User: The target is a response regulator.

Target sequence: MSSRDDQDTNASSPSSILLVEDNPGDARLVEEVSEDRGLADVLAIVTTGSDALDFVHQRGEYADAPPTGLVILDWHLPGVTGETVLAELNSDPATDHIPVIVTTGTVSEREVRTIYEQNANACLTKPTDPEELEEIIRAFEAFWLSAARLPPVNTGTERYSDR

Starting nanobody, numbered sequentially along the chain: EVQLVESGGRLVRTGGSLRLSCAASGLTSNPLMQSWFRQAPGKEREVVADINLNNGRTWHADFVKGRFTISRDNAKNTVYLQMNSLKPEDTAVYYCARLSLDSSTLEPHWGQGTQVTVSS

Predicted complex (target, then binder):
């Protein structure tokens, strides 16, 4: 296997989004949608807080995981909770650069305050629709991946983007 | 709306140094991160360095680690890329980019790019 100094592609390919979703049916659905819509190279899905930590630290079964560029974290995880995951990511110099968006099923004022006091970058109402989640992933993809997708016909936009 | 303006790209010799600047204006709520990317002719765009705008923590790609440093000046709303020990393979257009969350929508913003050319 050749190294990453291969001519057109490099090993520093864009980071992934890690979605932490404990409902296995929802996780499987998102995984299927992401493959159908060409997002599988960008989105990684785990179902436990323990797996989230292993994924981000590239350990155990996730030793070959891509670097994590954004975490979308369900606050209400059983076992290793969203609060615990957030605290551990923020306390480790290897991971504290990674932005964390917390999702929750309810947006009570008290809960939102707690999440921000724990230094989450943002808090969203949990998307209940795969198309809402796809919109988030595509915006991240547009940010992190090369501009392989050409913009619509617009000369000004062409000056922004590389080819 | 957020606008990002890069500056500082120019021609330098191998081994030289250069500092790029990215000034941001029109800030929205909840900025998440800002990054430097680069794209050489015929190559895909690649991430060079990131800064988490909430806590100021940084990350650098392995191919620039020890040579490039991302930093910020919050008072000037500007993010920098200090580039030392430049090599011909660092020749590229360098873009700054910001990812923000506005309500429930992620919004990426890109600057126009600034050309860095490293000659032997």
């Amino acid at each position: 296997m050749s190294s990453r100094d291969d001519q057109d592609t490099n090993a520093s390919s864009p980071s992934s989004i890690l979605l932490v979703e404990d409902n296995p049916g929802d996780a499987r659905l998102v995984e299927e949608v992401s493959e159908d819509r060409g997002l599988a190279d960008v989105l990684a899905i785990v179902t436990t807080g323990s797996d989230a930590l292993d994924f981000v630290h590239q350990r155990g079964e996730y030793a070959d995981a891509p670097p994590t560029g954004l975490v979308i974290l369900d606050w209400h995880l059983p076992g290793v909770t969203g609060e615990t995951v957030l605290a551990e990511l923020n306390s480790d110099p290897a991971t504290d650069h990674i932005p964390v968006i917390v999702t929750t099923g309810t947006v009570s004022e008290r809960e939102v305050r707690t999440i921000y006091e724990q230094n989450a970058n943002a808090c969203l109402t949990k998307p209940t629709d795969p198309e809402e989640l796809e919109e988030i992933i595509r915006a991240f993809e547009a940010f992190w991946l090369s501009a392989a997708r050409l913009p619509p016909v617009n000369t000004g936009t062409e000056r922004y983007s590389d080819r | 709306e957020v606008q990002l303006v890069e500056s500082g790209g120019r021609l330098v010799r191998t081994g030289g140094s250069l500092r790029l600047s990215c000034a941001a204006s029109g800030l929205t709520s909840n900025p998440l991160m800002q990054s430097w990317f680069r794209q050489a002719p015929g190559k895909e765009r690649e991430v060079v360095a990131d800064i988490n705008l909430n806590n100021g923590r940084t990350w650098h790609a392995d191919f620039v680690k020890g040579r490039f440093t991302i930093s910020r000046d919050n008072a000037k709303n500007t993010v920098y890329l200090q580039m030392n020990s430049l090599k011909p393979e660092d020749t590229a257009v360098y873009y700054c980019a910001r990812l923000s969350l506005d309500s429930s929508t992620l919004e990426p913003h890109w600057g126009q790019g600034t050309q860095v050319t490293v000659s032997s």

All structures and outcomes here are computed predictions, untested by experiment.

What does the first trial, T105L in the binder's CDR3, do?

Expert: The modelled interface is about as good as before, so the start remains the incumbent. T105 has no lasting contact with the target. Leucine reaches the target's helical E135 and the pose shifts, but to no clear benefit.

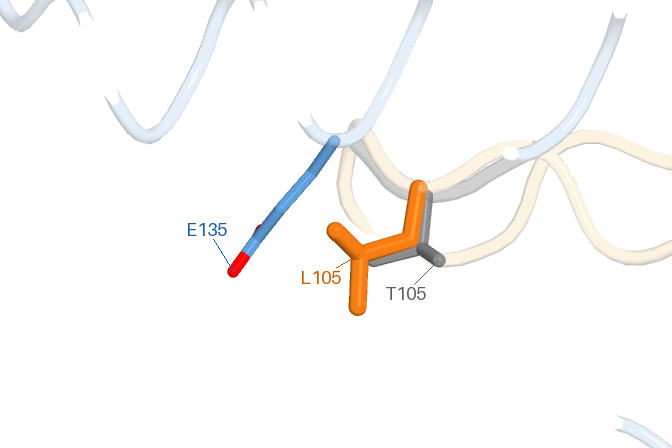
T105L beside target E135, with the old side chain gray, the new one orange and the target blue. Throughout, dashed lines are the polar contacts of just the one model drawn; the text goes by what most predictions agree on, which may be fewer bonds.

User: How about M33W+N55K, in CDR1 and CDR2?

Expert: The calculation strongly disfavors the pair, and it is dropped. Binder M33 lies against target P99, F143 and W144, and tryptophan adds L70 and F140. K55 trades the hydrogen bond to the target's D96 backbone for bonds to N90 and the I98 backbone. The binder moves, and its W110 leaves target F143. The bulky ring may crowd this patch, but either edit could be responsible.

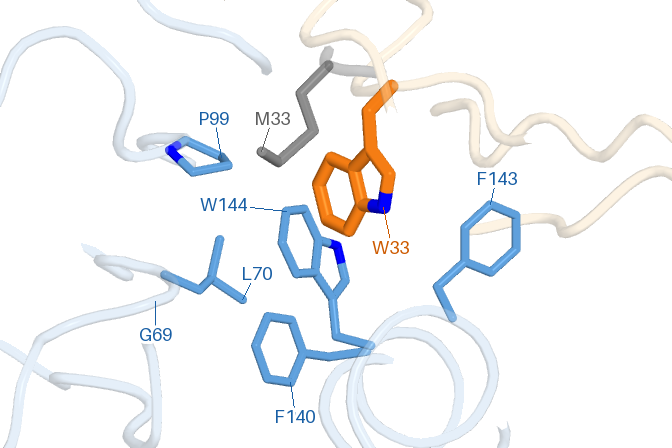
M33W among target L70, P99, F140, F143 and W144.

User: And M33Y+R98S?

Expert: The modelled interface deteriorates, so the incumbent stays. In a shifted pose, Y33 keeps target P99 and W144 and hydrogen-bonds to the G69 backbone, but loses F143. Binder position 98, in CDR3, only grazes F143 with either side chain. The lost packing is a plausible cause, though the edits are not separated.

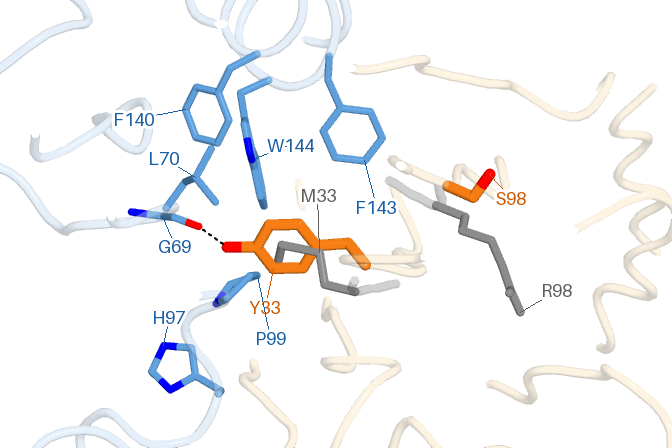
M33Y+R98S with target G69, P99, F143 and W144.

User: What happens with S35M in CDR1?

Expert: The calculation has no real preference, and serine is retained. S35 only brushes target F143 and W144, whereas methionine rests against both and reaches A147. As the pose adjusts, binder W110 loses F143, so the gain and loss may cancel.

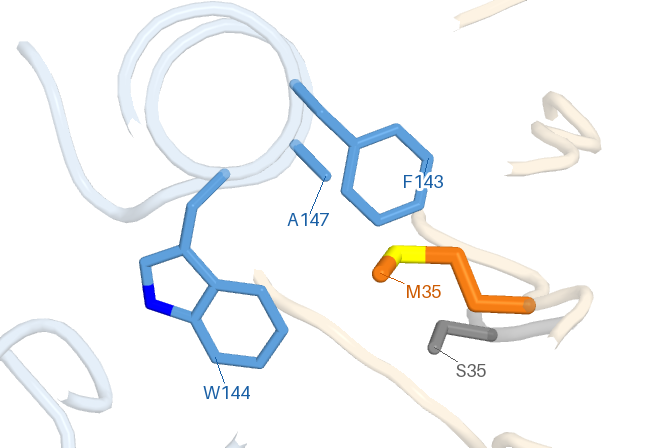
S35M near target F143, W144 and A147.

User: What about L32Q, in the same loop?

Expert: The modelled interface deteriorates sharply, and leucine stays. L32 sits against target I101 and N121. Glutamine gives up the nonpolar I101 and hydrogen-bonds to the N121 and A122 backbones. The binder shifts, its R57 bonding to the target's N90 backbone while its N52 and N55 lose their backbone bonds to H97 and D96. The new polar contacts seem a poor exchange for that packing and CDR2 anchoring.

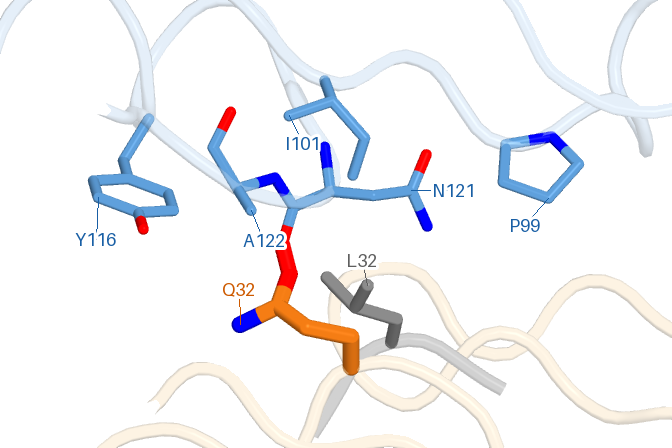
L32Q with target I101, N121 and A122.

User: How does W59S in CDR2 fare?

Expert: It leaves the modelled interface about level and is not adopted. Although the pose moves, serine touches target H97 as tryptophan does, suggesting that the large ring adds little in this incumbent.

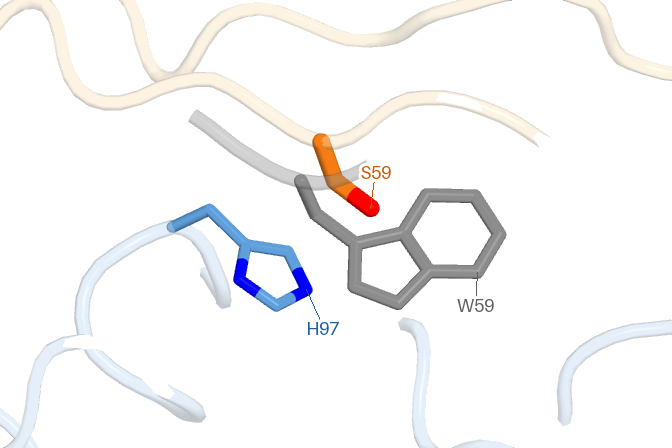
W59S beside target H97.

User: What does M33R do?

Expert: It is disfavored by the calculation, so methionine remains. Like tyrosine, arginine keeps target P99 and W144, bonds to the G69 backbone and loses F143. This edit comes alone, and suggests that a flexible nonpolar side chain suits the aromatic patch better than a charged one.

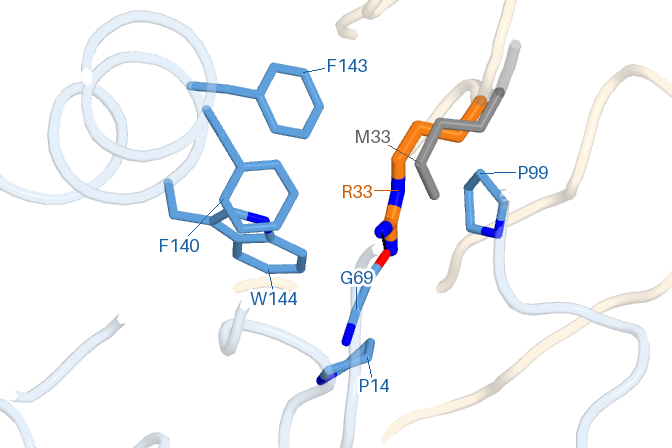
M33R among target G69, P99, F143 and W144.

User: And N52Q in CDR2?

Expert: The calculation disfavors it heavily, and the incumbent holds. Binder N52 lies against target H97 and hydrogen-bonds to its backbone and to N121. Glutamine keeps only the N121 bond, and in the altered pose binder N55 loses the target's D96 backbone. The amide is the same, so the extra methylene probably puts it out of register.

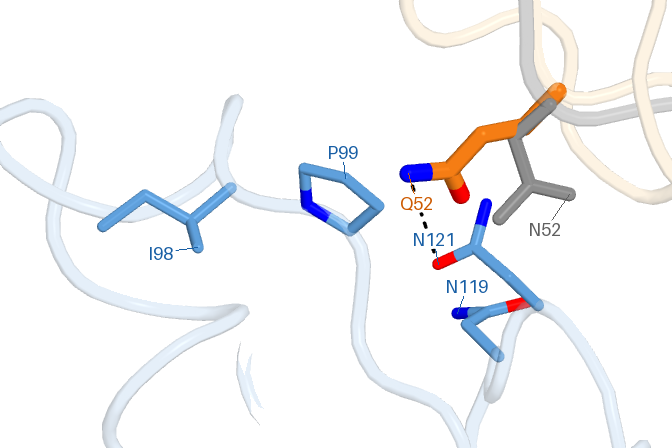
N52Q, with the old binder laid onto the new pose, near target I98, P99, N119 and N121.

User: What comes of L99M in CDR3?

Expert: The modelled interface deteriorates, and the edit is set aside. L99 presses on target F143. Methionine adds the helix residues A139 and F140, and binder M33 also reaches F140. These added contacts do not explain the decline.

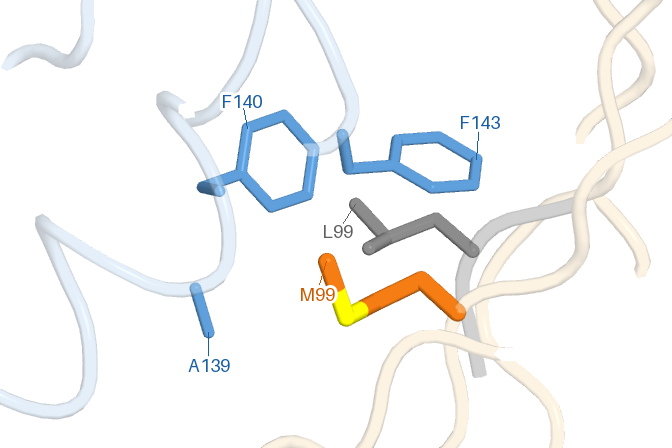
L99M with target A139, F140 and F143.

User: How about L106V, further along CDR3?

Expert: This edit is strongly disfavored by the calculation, so L106 stays. Both side chains meet target I136 and A139, but the pose changes: binder N52 loses its bond to the target's H97 backbone, while binder N54 gains one to the A120 backbone. The cost may lie in that wider rearrangement, since the local contacts do not account for it.

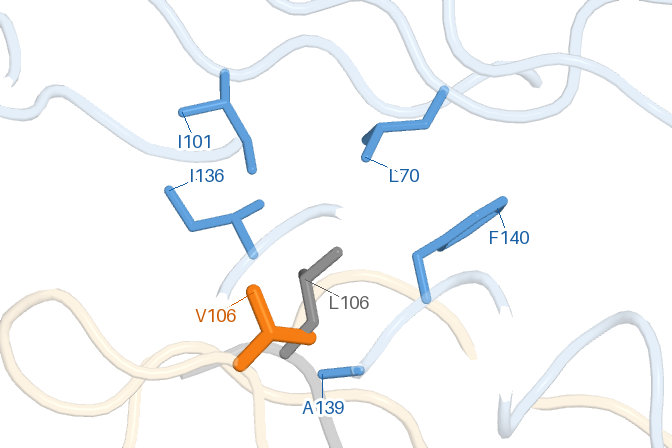
L106V near target I136, A139 and F140.

User: What about N54G+T105K, in CDR2 and CDR3?

Expert: The modelled interface improves, and this variant becomes the incumbent. N54 rests on target N121, which glycine hardly reaches, while K105 just skims target E135 where threonine has no stable partner. With the pose shifted, the binder's framework R45 gains target L150 and its D50 loses target W144. Glycine may relax the loop, and lysine may complement the acidic helix, but neither can be credited alone.

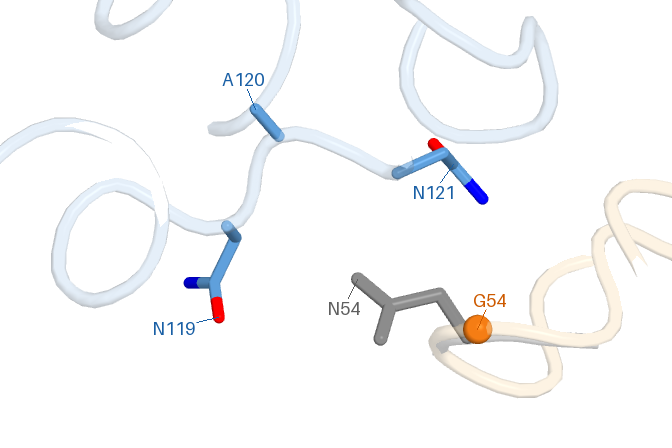
N54G beside target N119, A120 and N121.

User: What does S104W in CDR3 do?

Expert: The calculation favors it, and it joins the incumbent. Serine only grazes target L124. Tryptophan nestles among I72, T103 and L124 on the target's strands, P127 in a loop, and E132, L133 and I136 on a helix, and hydrogen-bonds to the T125 backbone. It appears to fill a largely hydrophobic pocket that serine leaves empty. As the binder settles, its L101 replaces its L32 on target I101, its L32 backbone bonds to target N121, and its P108 leaves target A139.

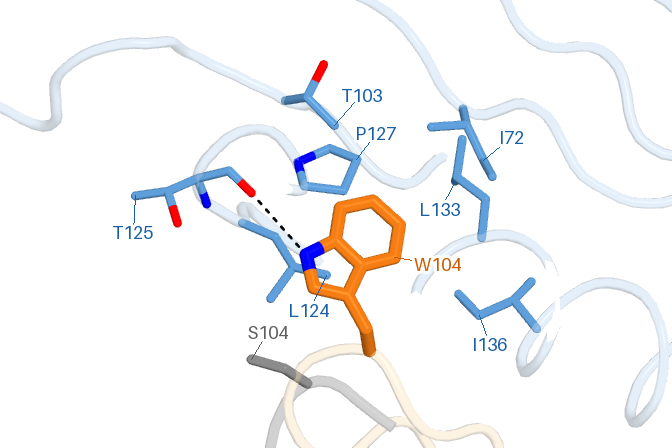
S104W among target I72, T103, L124, T125, P127, L133 and I136.

User: And N55G+W59M, both in CDR2?

Expert: The modelled interface deteriorates greatly, and neither edit is kept. Glycine removes N55's bond to the target's D96 backbone. W59 by now spans target A11, S12, S13 and H97, of which methionine keeps only H97. The pose moves, and binder R57 slips off H97. The earlier tolerance of W59S hints that N55 matters more, but W59 has broader contacts here, so both may contribute.

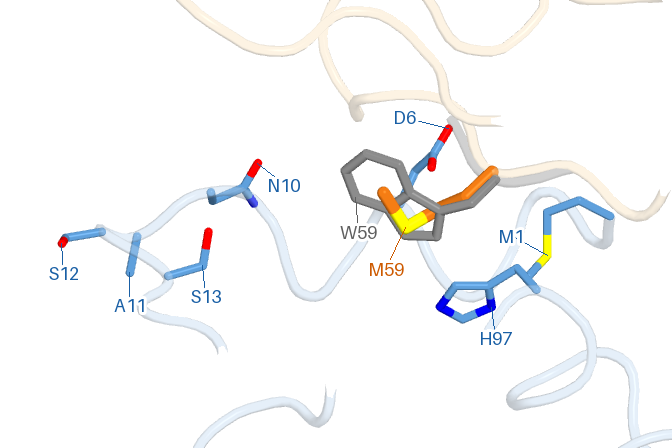
W59M with target A11, S12, S13 and H97.

User: How does R57G in CDR2 fare?

Expert: It is favored by the calculation and carried forward. R57 lies against target D96 and H97 and forms a salt bridge with D96, while glycine scarcely touches either. However, binder N52 exchanges its bond to the target's H97 backbone for bonds to the D96 and I98 backbones, and binder N55 gains one to target N90. Glycine may let these asparagines fit the target loop better, outweighing the salt bridge.

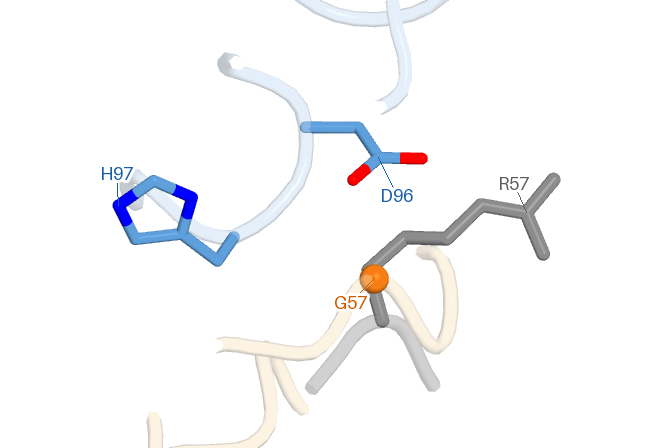
R57G beside target D96 and H97.

User: What happens with L106T?

Expert: The modelled interface holds roughly steady, so the incumbent keeps leucine. L106 now touches target I136, A139 and F140, and threonine loses F140. The shifted binder gains CDR1 contacts with target Y116, N121 and F143, while its W59, L101 and P108 lose target S13, L124 and F143, respectively. Threonine is about the size of valine, so shortening alone cannot explain L106V, and the intervening edits may make this position more tolerant.

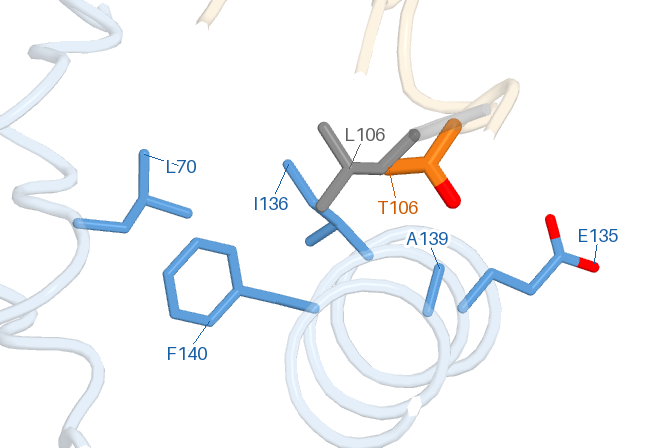
L106T near target I136, A139 and F140.

User: Which design is best overall, and what does this target want from a binder?

Expert: The best carries N54G+R57G+S104W+T105K. The calculation favors it over the start by a wide margin and predicts its interface with confidence.

Final sequence: EVQLVESGGRLVRTGGSLRLSCAASGLTSNPLMQSWFRQAPGKEREVVADINLGNGGTWHADFVKGRFTISRDNAKNTVYLQMNSLKPEDTAVYYCARLSLDSWKLEPHWGQGTQVTVSS

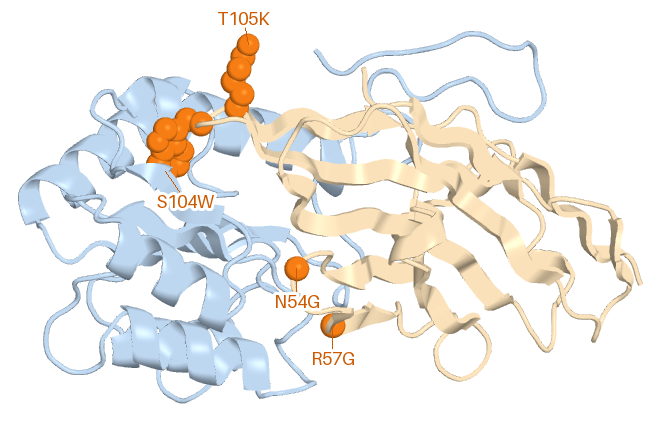
The final complex, with the target pale blue, the binder pale orange and the side chains that differ from the start as orange spheres.

The predictions favor a binder that covers the target's hydrophobic face. Tryptophan at binder position 104 fills the space between target L124 and I136, with leucines at 101 and 106 on the neighboring strands and helix. Binder F37, A97, L99, P108 and W110 surround target F143. In CDR1, the preference is for medium-sized nonpolar side chains, with L32 against target P99 and N121, and M33 against P99 and W144.

Along the target's D96 to I98 loop, the predictions favor short amides at binder positions 52 and 55 that bond to the backbone, with glycine at 57 and W59 reaching target S12 to P14. Binder G54 and K105 are supported only as a pair.

The calculation argues against glutamine at binder position 32 or 52, arginine at 33, methionine at 99 and, at least in the starting design, valine at 106. Aromatics at 33 and the loss of N55 also look unfavorable, though they appear only in paired edits. Extra contacts alone do not ensure a better modelled interface, especially when they displace existing ones.